# Nanobody swaps at the interface with RelE

The target was the addiction module toxin RelE from Bacillota.

Target sequence: MPSLKMSDLIPDNIMFYPEAMEDFYCLDKGRQIMVIKVLQKISLAPSKLGKPLENHPNRPLAGFRSTYVDNKSIRIIWTVKNSGIVEIAVIAGIAERNDLLAYTLVASRRQDIYKFIEELLEKR

Starting nanobody, numbered sequentially along the chain: QLQLVESGGGLVQAGGSMRLSCAASGTRFVLVTGWHRQAPGKQRELVAKIIATNTDYDDSVKGRFTISRDNTKNTVYLQMNSLKVEDTAVYYCAASLTVKLDDAYWGQGTQVTVSS

Modelled complex:
């Protein structure tokens, strides 16, 4: 029986910052499946699901949203960009076990995530 | 702008080995890298791809080919062992900022010729 590739299950309007893809593949397969199901929900309404994050002195995360997976054991953080008619969710980080870990991780990536988004949306 | 430079192709006898290289420049945000091949008169086909540490292979090359990445050199390799005449093709490196290779950047291609 042919197996499905995990990357084939990611919706077309979900983009990954490269280190966030590493976060994803660090999860075991069962948790990868759970994350995929949540990504499919996010893809339907990227700017409406989860909770908006705020700027704090050590965690300047305004503009990002978060939700949890697997009975609050995993947190997904993303930001939303409009591309005309469709919204794109850019996955910024996925972390286990520690609410502050995910926030700290994404905060440290923040400037590179914005640069990545520029390159993703503008090929010139 | 993302640019890809392939190297390592050439002539090899059946049963031999060869390693192809694909060096990326112009961005550090490459998410997916893959190797495709096109034999004369055939459509281009995916041979192998790598996303982070996850690798996928076409069934015709499983166990013989290995894709790997050296992040310090921003380079992806295709190690080809136990080569067959059927592996003769132009091999293209492709890379994308997204998980799918539909809008990938492509290298110029490198010829691999396997003689009996």

Nothing was tested in the laboratory, so all structures and changes in binding are computed predictions.

## The loops facing the target's helices

The first step swapped L to R at position 97 and T to Y at position 98, both in the binder's CDR3. Computed binding fell sharply. L97 had rested against target F116, E119 and L120, and T98 against target M15, but the variant could not be placed reliably. A charge on that largely nonpolar patch may have been costly, as may tyrosine's bulk.

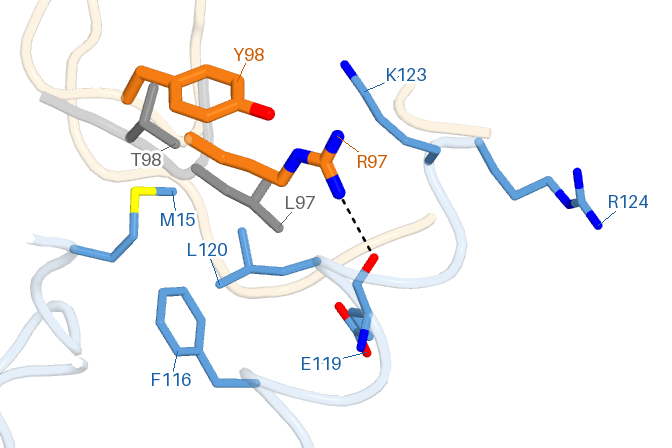
L to R at position 97 and T to Y at position 98 near target M15, F116 and L120, with old side chains gray, new ones orange and target residues blue. These views use one predicted model apiece and draw its polar contacts as dashes; the description keeps to bonds found in a majority of the models.

Step 2 combined L to P at position 31 in CDR1 with S to G at position 96 in CDR3, giving a far poorer predicted binder. L31 had covered target P18 and M21, whereas S96 had no lasting contact. No dependable pose emerged. Proline restricts a backbone and glycine loosens it, so either could have disturbed its loop.

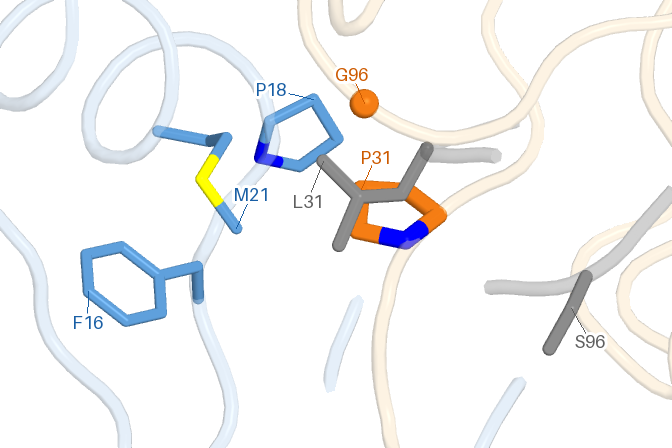
L to P at position 31 and S to G at position 96, with target P18 and M21.

Step 3 swapped R to K at position 28, L to A at position 31 and, in CDR2, A to G at position 52. Computed binding dropped steeply, and the pose became uncertain. Previously R28 had paired with target D112, L31 had met P18 and M21, and A52 had touched E22. Alanine may have been too short to fill the leucine's place, although that swap was not isolated.

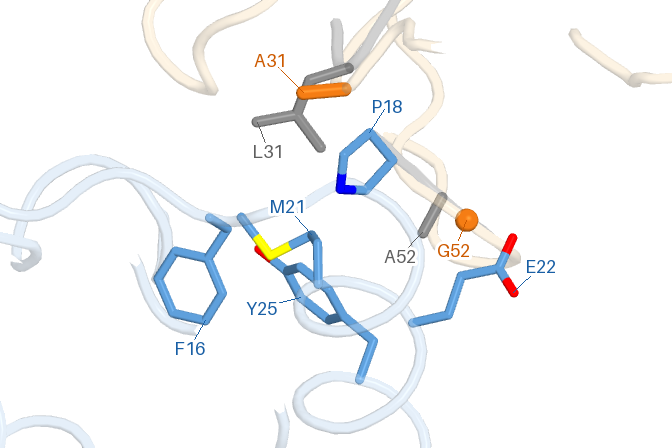
L to A at position 31 and A to G at position 52, with target P18, M21 and E22.

In step 4, L to R at position 97 returned alongside D to S at position 103. Predicted binding was again much weaker. Binder D103 had only grazed target K123, and the new contacts could not be established. The shared arginine suggested that target F116 and L120 preferred a nonpolar partner at position 97.

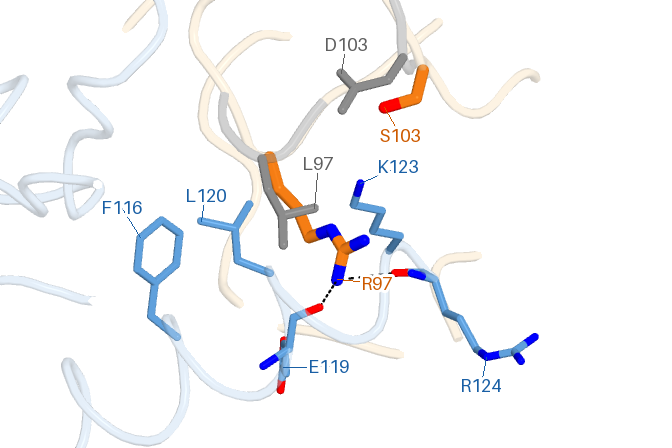
L to R at position 97 and D to S at position 103, with target F116, L120 and K123.

## CDR3 along the target's N-terminal stretch

Step 5 made three swaps: A to G at position 52, T to G at position 98 and K to R at position 100. The result was a far poorer predicted binder with no trustworthy pose. The original residues had contacted target E22, M15 and D12, respectively. Glycine at 98 left no side chain for M15 and might have made CDR3 too flexible.

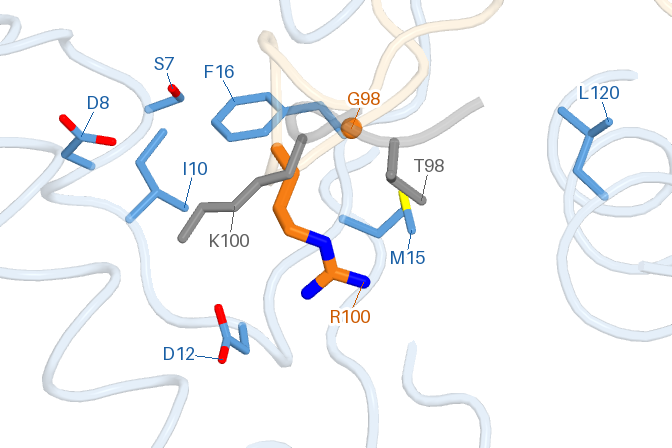
K to R at position 100 and T to G at position 98, with target D12 and M15.

With V to S at position 99 and K to R at position 100, step 6 sent computed binding far down. V99 had lain against target I10 and M21, and K100 had formed a salt bridge with target D12. The variant's placement was unclear. Since arginine retained the charge, a small polar serine facing hydrophobic residues seemed the likelier cause.

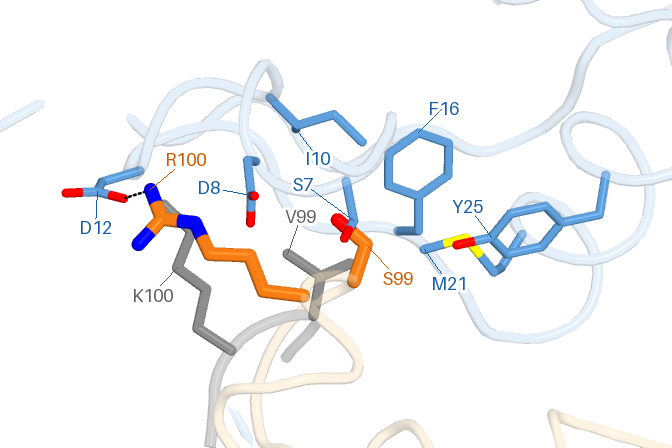
V to S at position 99 and K to R at position 100, with target I10, D12 and M21.

## CDR2 and the charged edges

Step 7 swapped K to L at position 49 and D to L at position 56 in CDR2. Computed binding declined greatly. K49 had brushed target S7 and D8, while D56 had sat against target K5. Leucines cannot complement those polar groups, a plausible explanation that remained unchecked without a reliable pose.

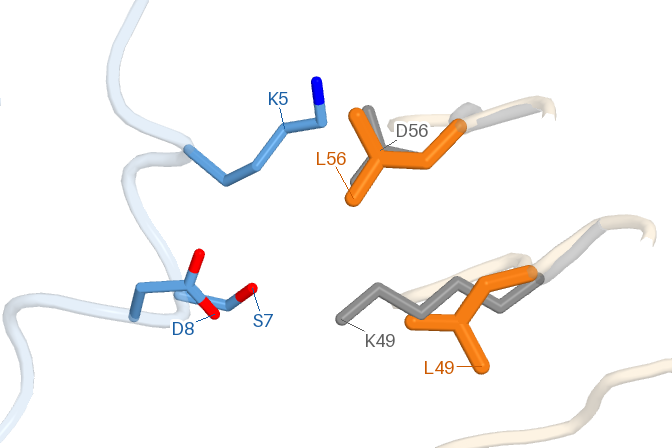
D to L at position 56 and K to L at position 49, overlaid on the parent's pose near target K5, S7 and D8.

Step 8, still made on the starting sequence, paired T to G at position 53 with K to R at position 100. It produced a better predicted binder, which became the parent sequence. R100 kept the salt bridge with target D12 and added hydrogen bonds to the backbone of D8 and I10, as arginine's several donors allow. G53 gave up a marginal contact with target Y25, while neighboring A52 settled against target M21 and Y25. Either swap could have supplied the gain.

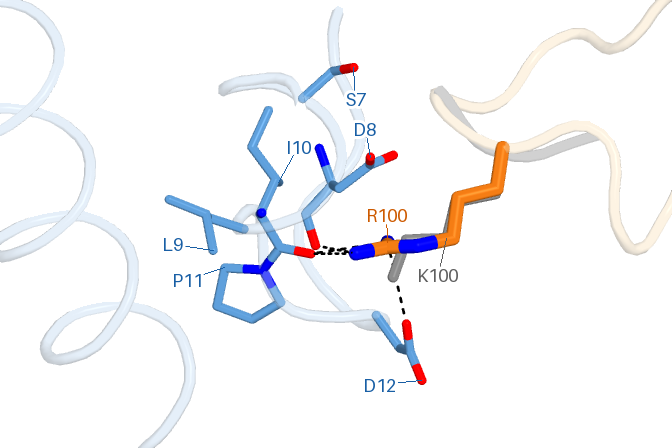
K to R at position 100, with target D8, I10 and D12.

Step 9 tried R to K at position 28 and N to G at position 54, and computed binding went down. K28 preserved the salt bridge with target D112. G54, however, lost asparagine's contact with target Y25, and binder A52 also left that ring. Reduced coverage of the tyrosine was the more evident explanation.

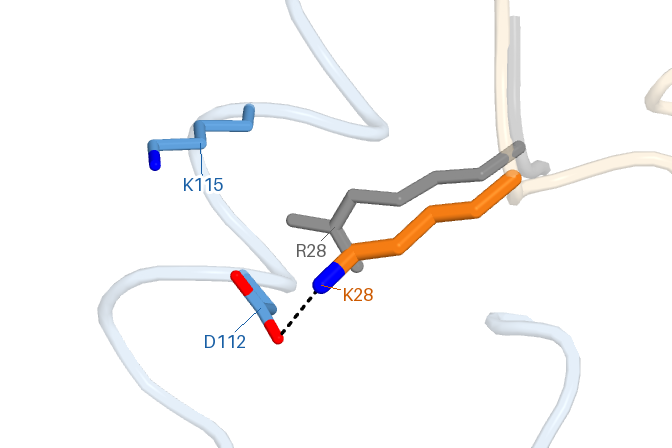
R to K at position 28, with target D112 and K115.

## The CDR1 and CDR3 surfaces

Step 10 introduced F to R at position 29, L to D at position 31 and R to P at position 100. This was a much poorer predicted binder, with no credible placement. F29 had nestled among target Y17, P18, D112, K115, F116 and E119, with L31 nearby on P18 and M21. Charges probably suited that packing badly, and proline could not reproduce R100's salt bridge or hydrogen bonds.

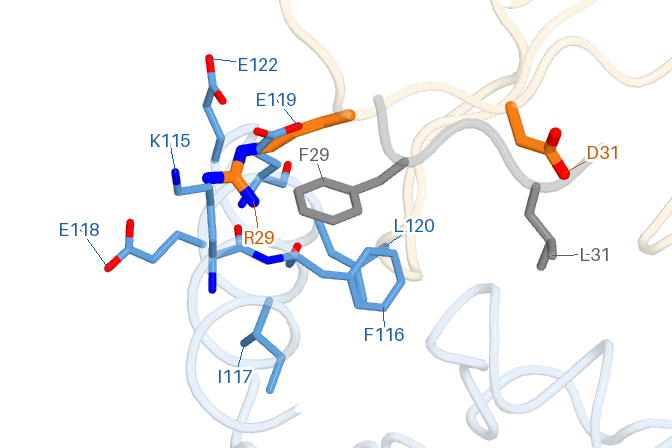
F to R at position 29 and L to D at position 31, overlaid on the parent's pose near target K115, F116 and E119.

After T to R at position 27 and V to G at position 99 in step 11, computed binding fell heavily. T27 had hydrogen-bonded to target E119, and V99 had provided nonpolar contact around target I10. The new arrangement was unresolved. Arginine can pair with glutamate, but any such benefit may have been outweighed by removing the side chain at 99.

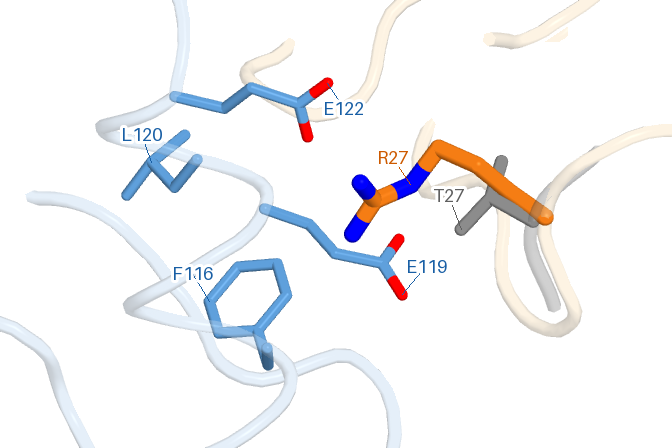
T to R at position 27, overlaid on the parent's pose near target E119.

Step 12 swapped V to L at position 32 and V to I at position 99. Computed binding went up, and both swaps entered the parent sequence. Position 32 had no persistent target contact before or after. I99 kept target I10 and M21 and also reached S7, although binder K49 lost a salt bridge to target D8 and R100 lost its bond to that residue's backbone. Isoleucine's extra carbon may have filled the site better, but an indirect effect of L32 remained possible.

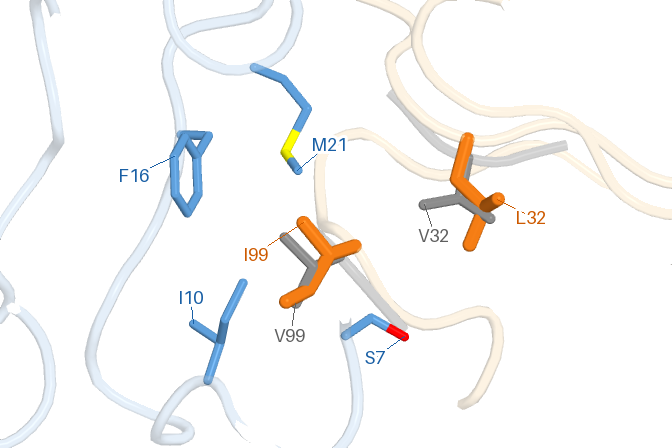
V to I at position 99 and V to L at position 32, with target S7, I10 and M21.

## The surface around target M21 and Y25

Step 13 brought together T to N at position 27, I to L at position 51 and N to M at position 54. Predicted binding weakened severely. T27 had bonded to target E119, I51 had lain across M21 and Y25, and N54 had adjoined Y25. With no firm pose, the contacts could not show which swap was responsible.

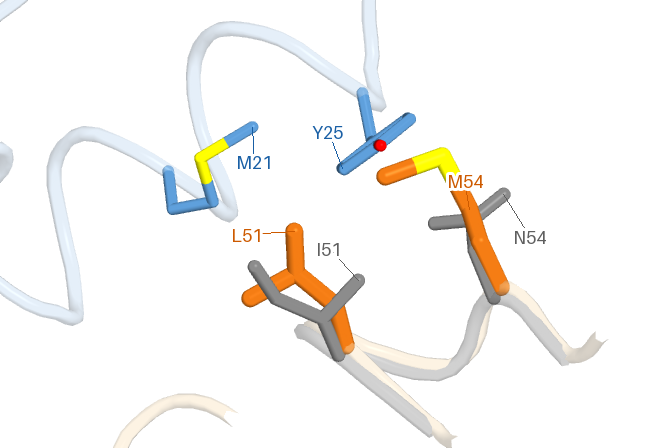
I to L at position 51 and N to M at position 54, overlaid on the parent's pose near target M21 and Y25.

Step 14 comprised L to V at position 31, A to G at position 52 and I to V at position 99. Computed binding was essentially unchanged, so the parent sequence stayed. V31 still covered target P18 and M21, whereas G52 only skimmed M21, E22 and Y25, where alanine had packed. V99 retained target I10 but lost S7 and M21. Binder R100 regained its hydrogen bond to the target's D8 backbone, perhaps offsetting the lighter packing.

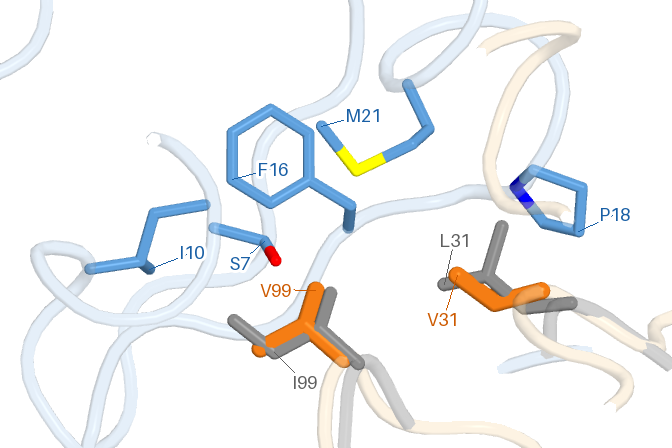
I to V at position 99 and L to V at position 31, with target I10, P18 and M21.

Step 15 repeated L to V at position 31 and A to G at position 52, now with L to F at position 101. The variant was a better predicted binder and became the parent sequence. Again V31 held target P18 and M21 while G52 made only faint contact. Neither residue at 101 steadily touched the target, so contacts at the swapped positions did not explain the gain. Comparison with step 14 pointed to F101, the retained I99 or both, possibly through the shape of CDR3.

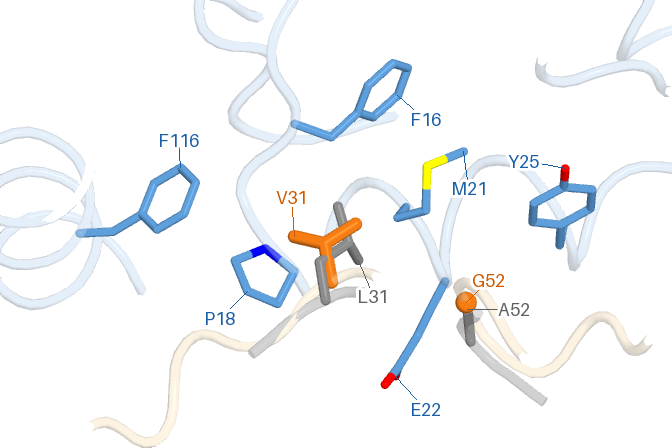
L to V at position 31 and A to G at position 52, with target P18, M21, E22 and Y25.

Step 16 swapped G to Y at position 52, I to H at position 99 and Y to V at position 105. Computed binding went down by a wide margin. Y52 packed against target P18, M21 and E22, and H99 reached S7, I10 and M21, where the parent's isoleucine had met only I10. However, V105 lost tyrosine's contact with target K123, and R100 lost its bond to the I10 backbone. Those losses, or polar histidine in a hydrophobic site, may have outweighed the added packing.

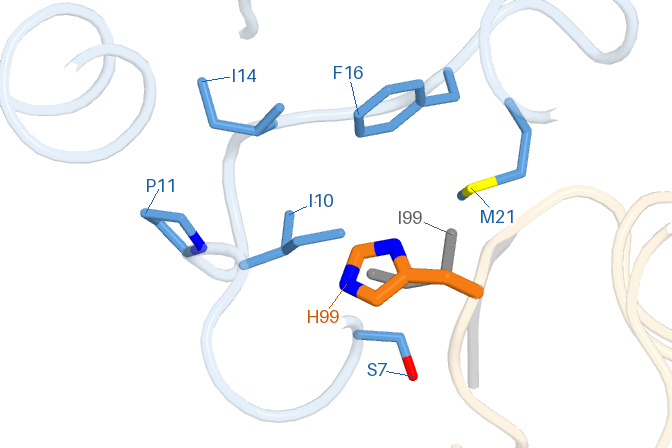
I to H at position 99, with target S7, I10 and M21.

In step 17, K to R at position 49 and I to R at position 51 yielded a poorer predicted binder. Position 49 traded a glancing contact with target S7 for similarly light ones with K5 and Y25. R51 stayed against target M21 and Y25 and added hydrogen bonds to S7 and Y25. The contacts alone did not account for the decline, though partly burying a charge may have cost more than those bonds returned.

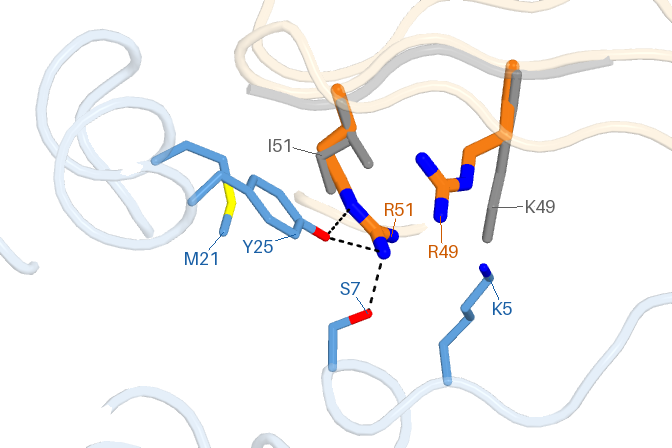
I to R at position 51 and K to R at position 49, with target K5, S7, M21 and Y25.

## The whole interface

The best design came from step 15 and was a far better predicted binder than the start. It carried G53 and R100 from step 8, L32 and I99 from step 12, and V31, G52 and F101 from step 15.

Final sequence: QLQLVESGGGLVQAGGSMRLSCAASGTRFVVLTGWHRQAPGKQRELVAKIIGGNTDYDDSVKGRFTISRDNTKNTVYLQMNSLKVEDTAVYYCAASLTIRFDDAYWGQGTQVTVSS

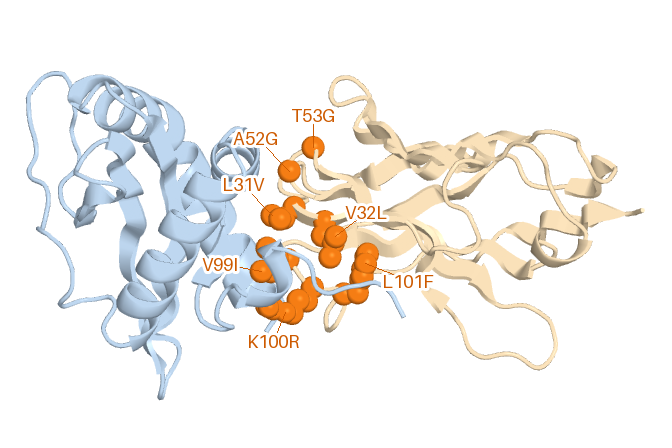
The final complex, with the target pale blue, the binder pale orange and side chains that differ from the start as orange spheres.

The predictions favored a hydrophobic center on the binder. Aromatic F29 sat between target P18 and F116, and L97 lay against F116 and L120. Valine or leucine at 31 covered target P18 and M21, isoleucine at 51 met M21 and Y25, and isoleucine or valine at 99 faced I10.

Around that center they favored matched polar groups: binder R100 for target D12 and the nearby backbone, a positive residue at 28 for D112, T27 for E119, D56 for K5 and D103 for R124. Binder N54, T98 and Y105 added packing against target Y25, M15 and K123, respectively.

Predicted binding went down in variants that put charges at 29, 31, 51 or 97, placed alanine or proline at 31, made 99 polar, made 49 and 56 hydrophobic, or used glycine at 54, 98 or 99. Glycine was accommodated at 52 and 53. Because every step combined swaps, these preferences for individual positions remained inferences.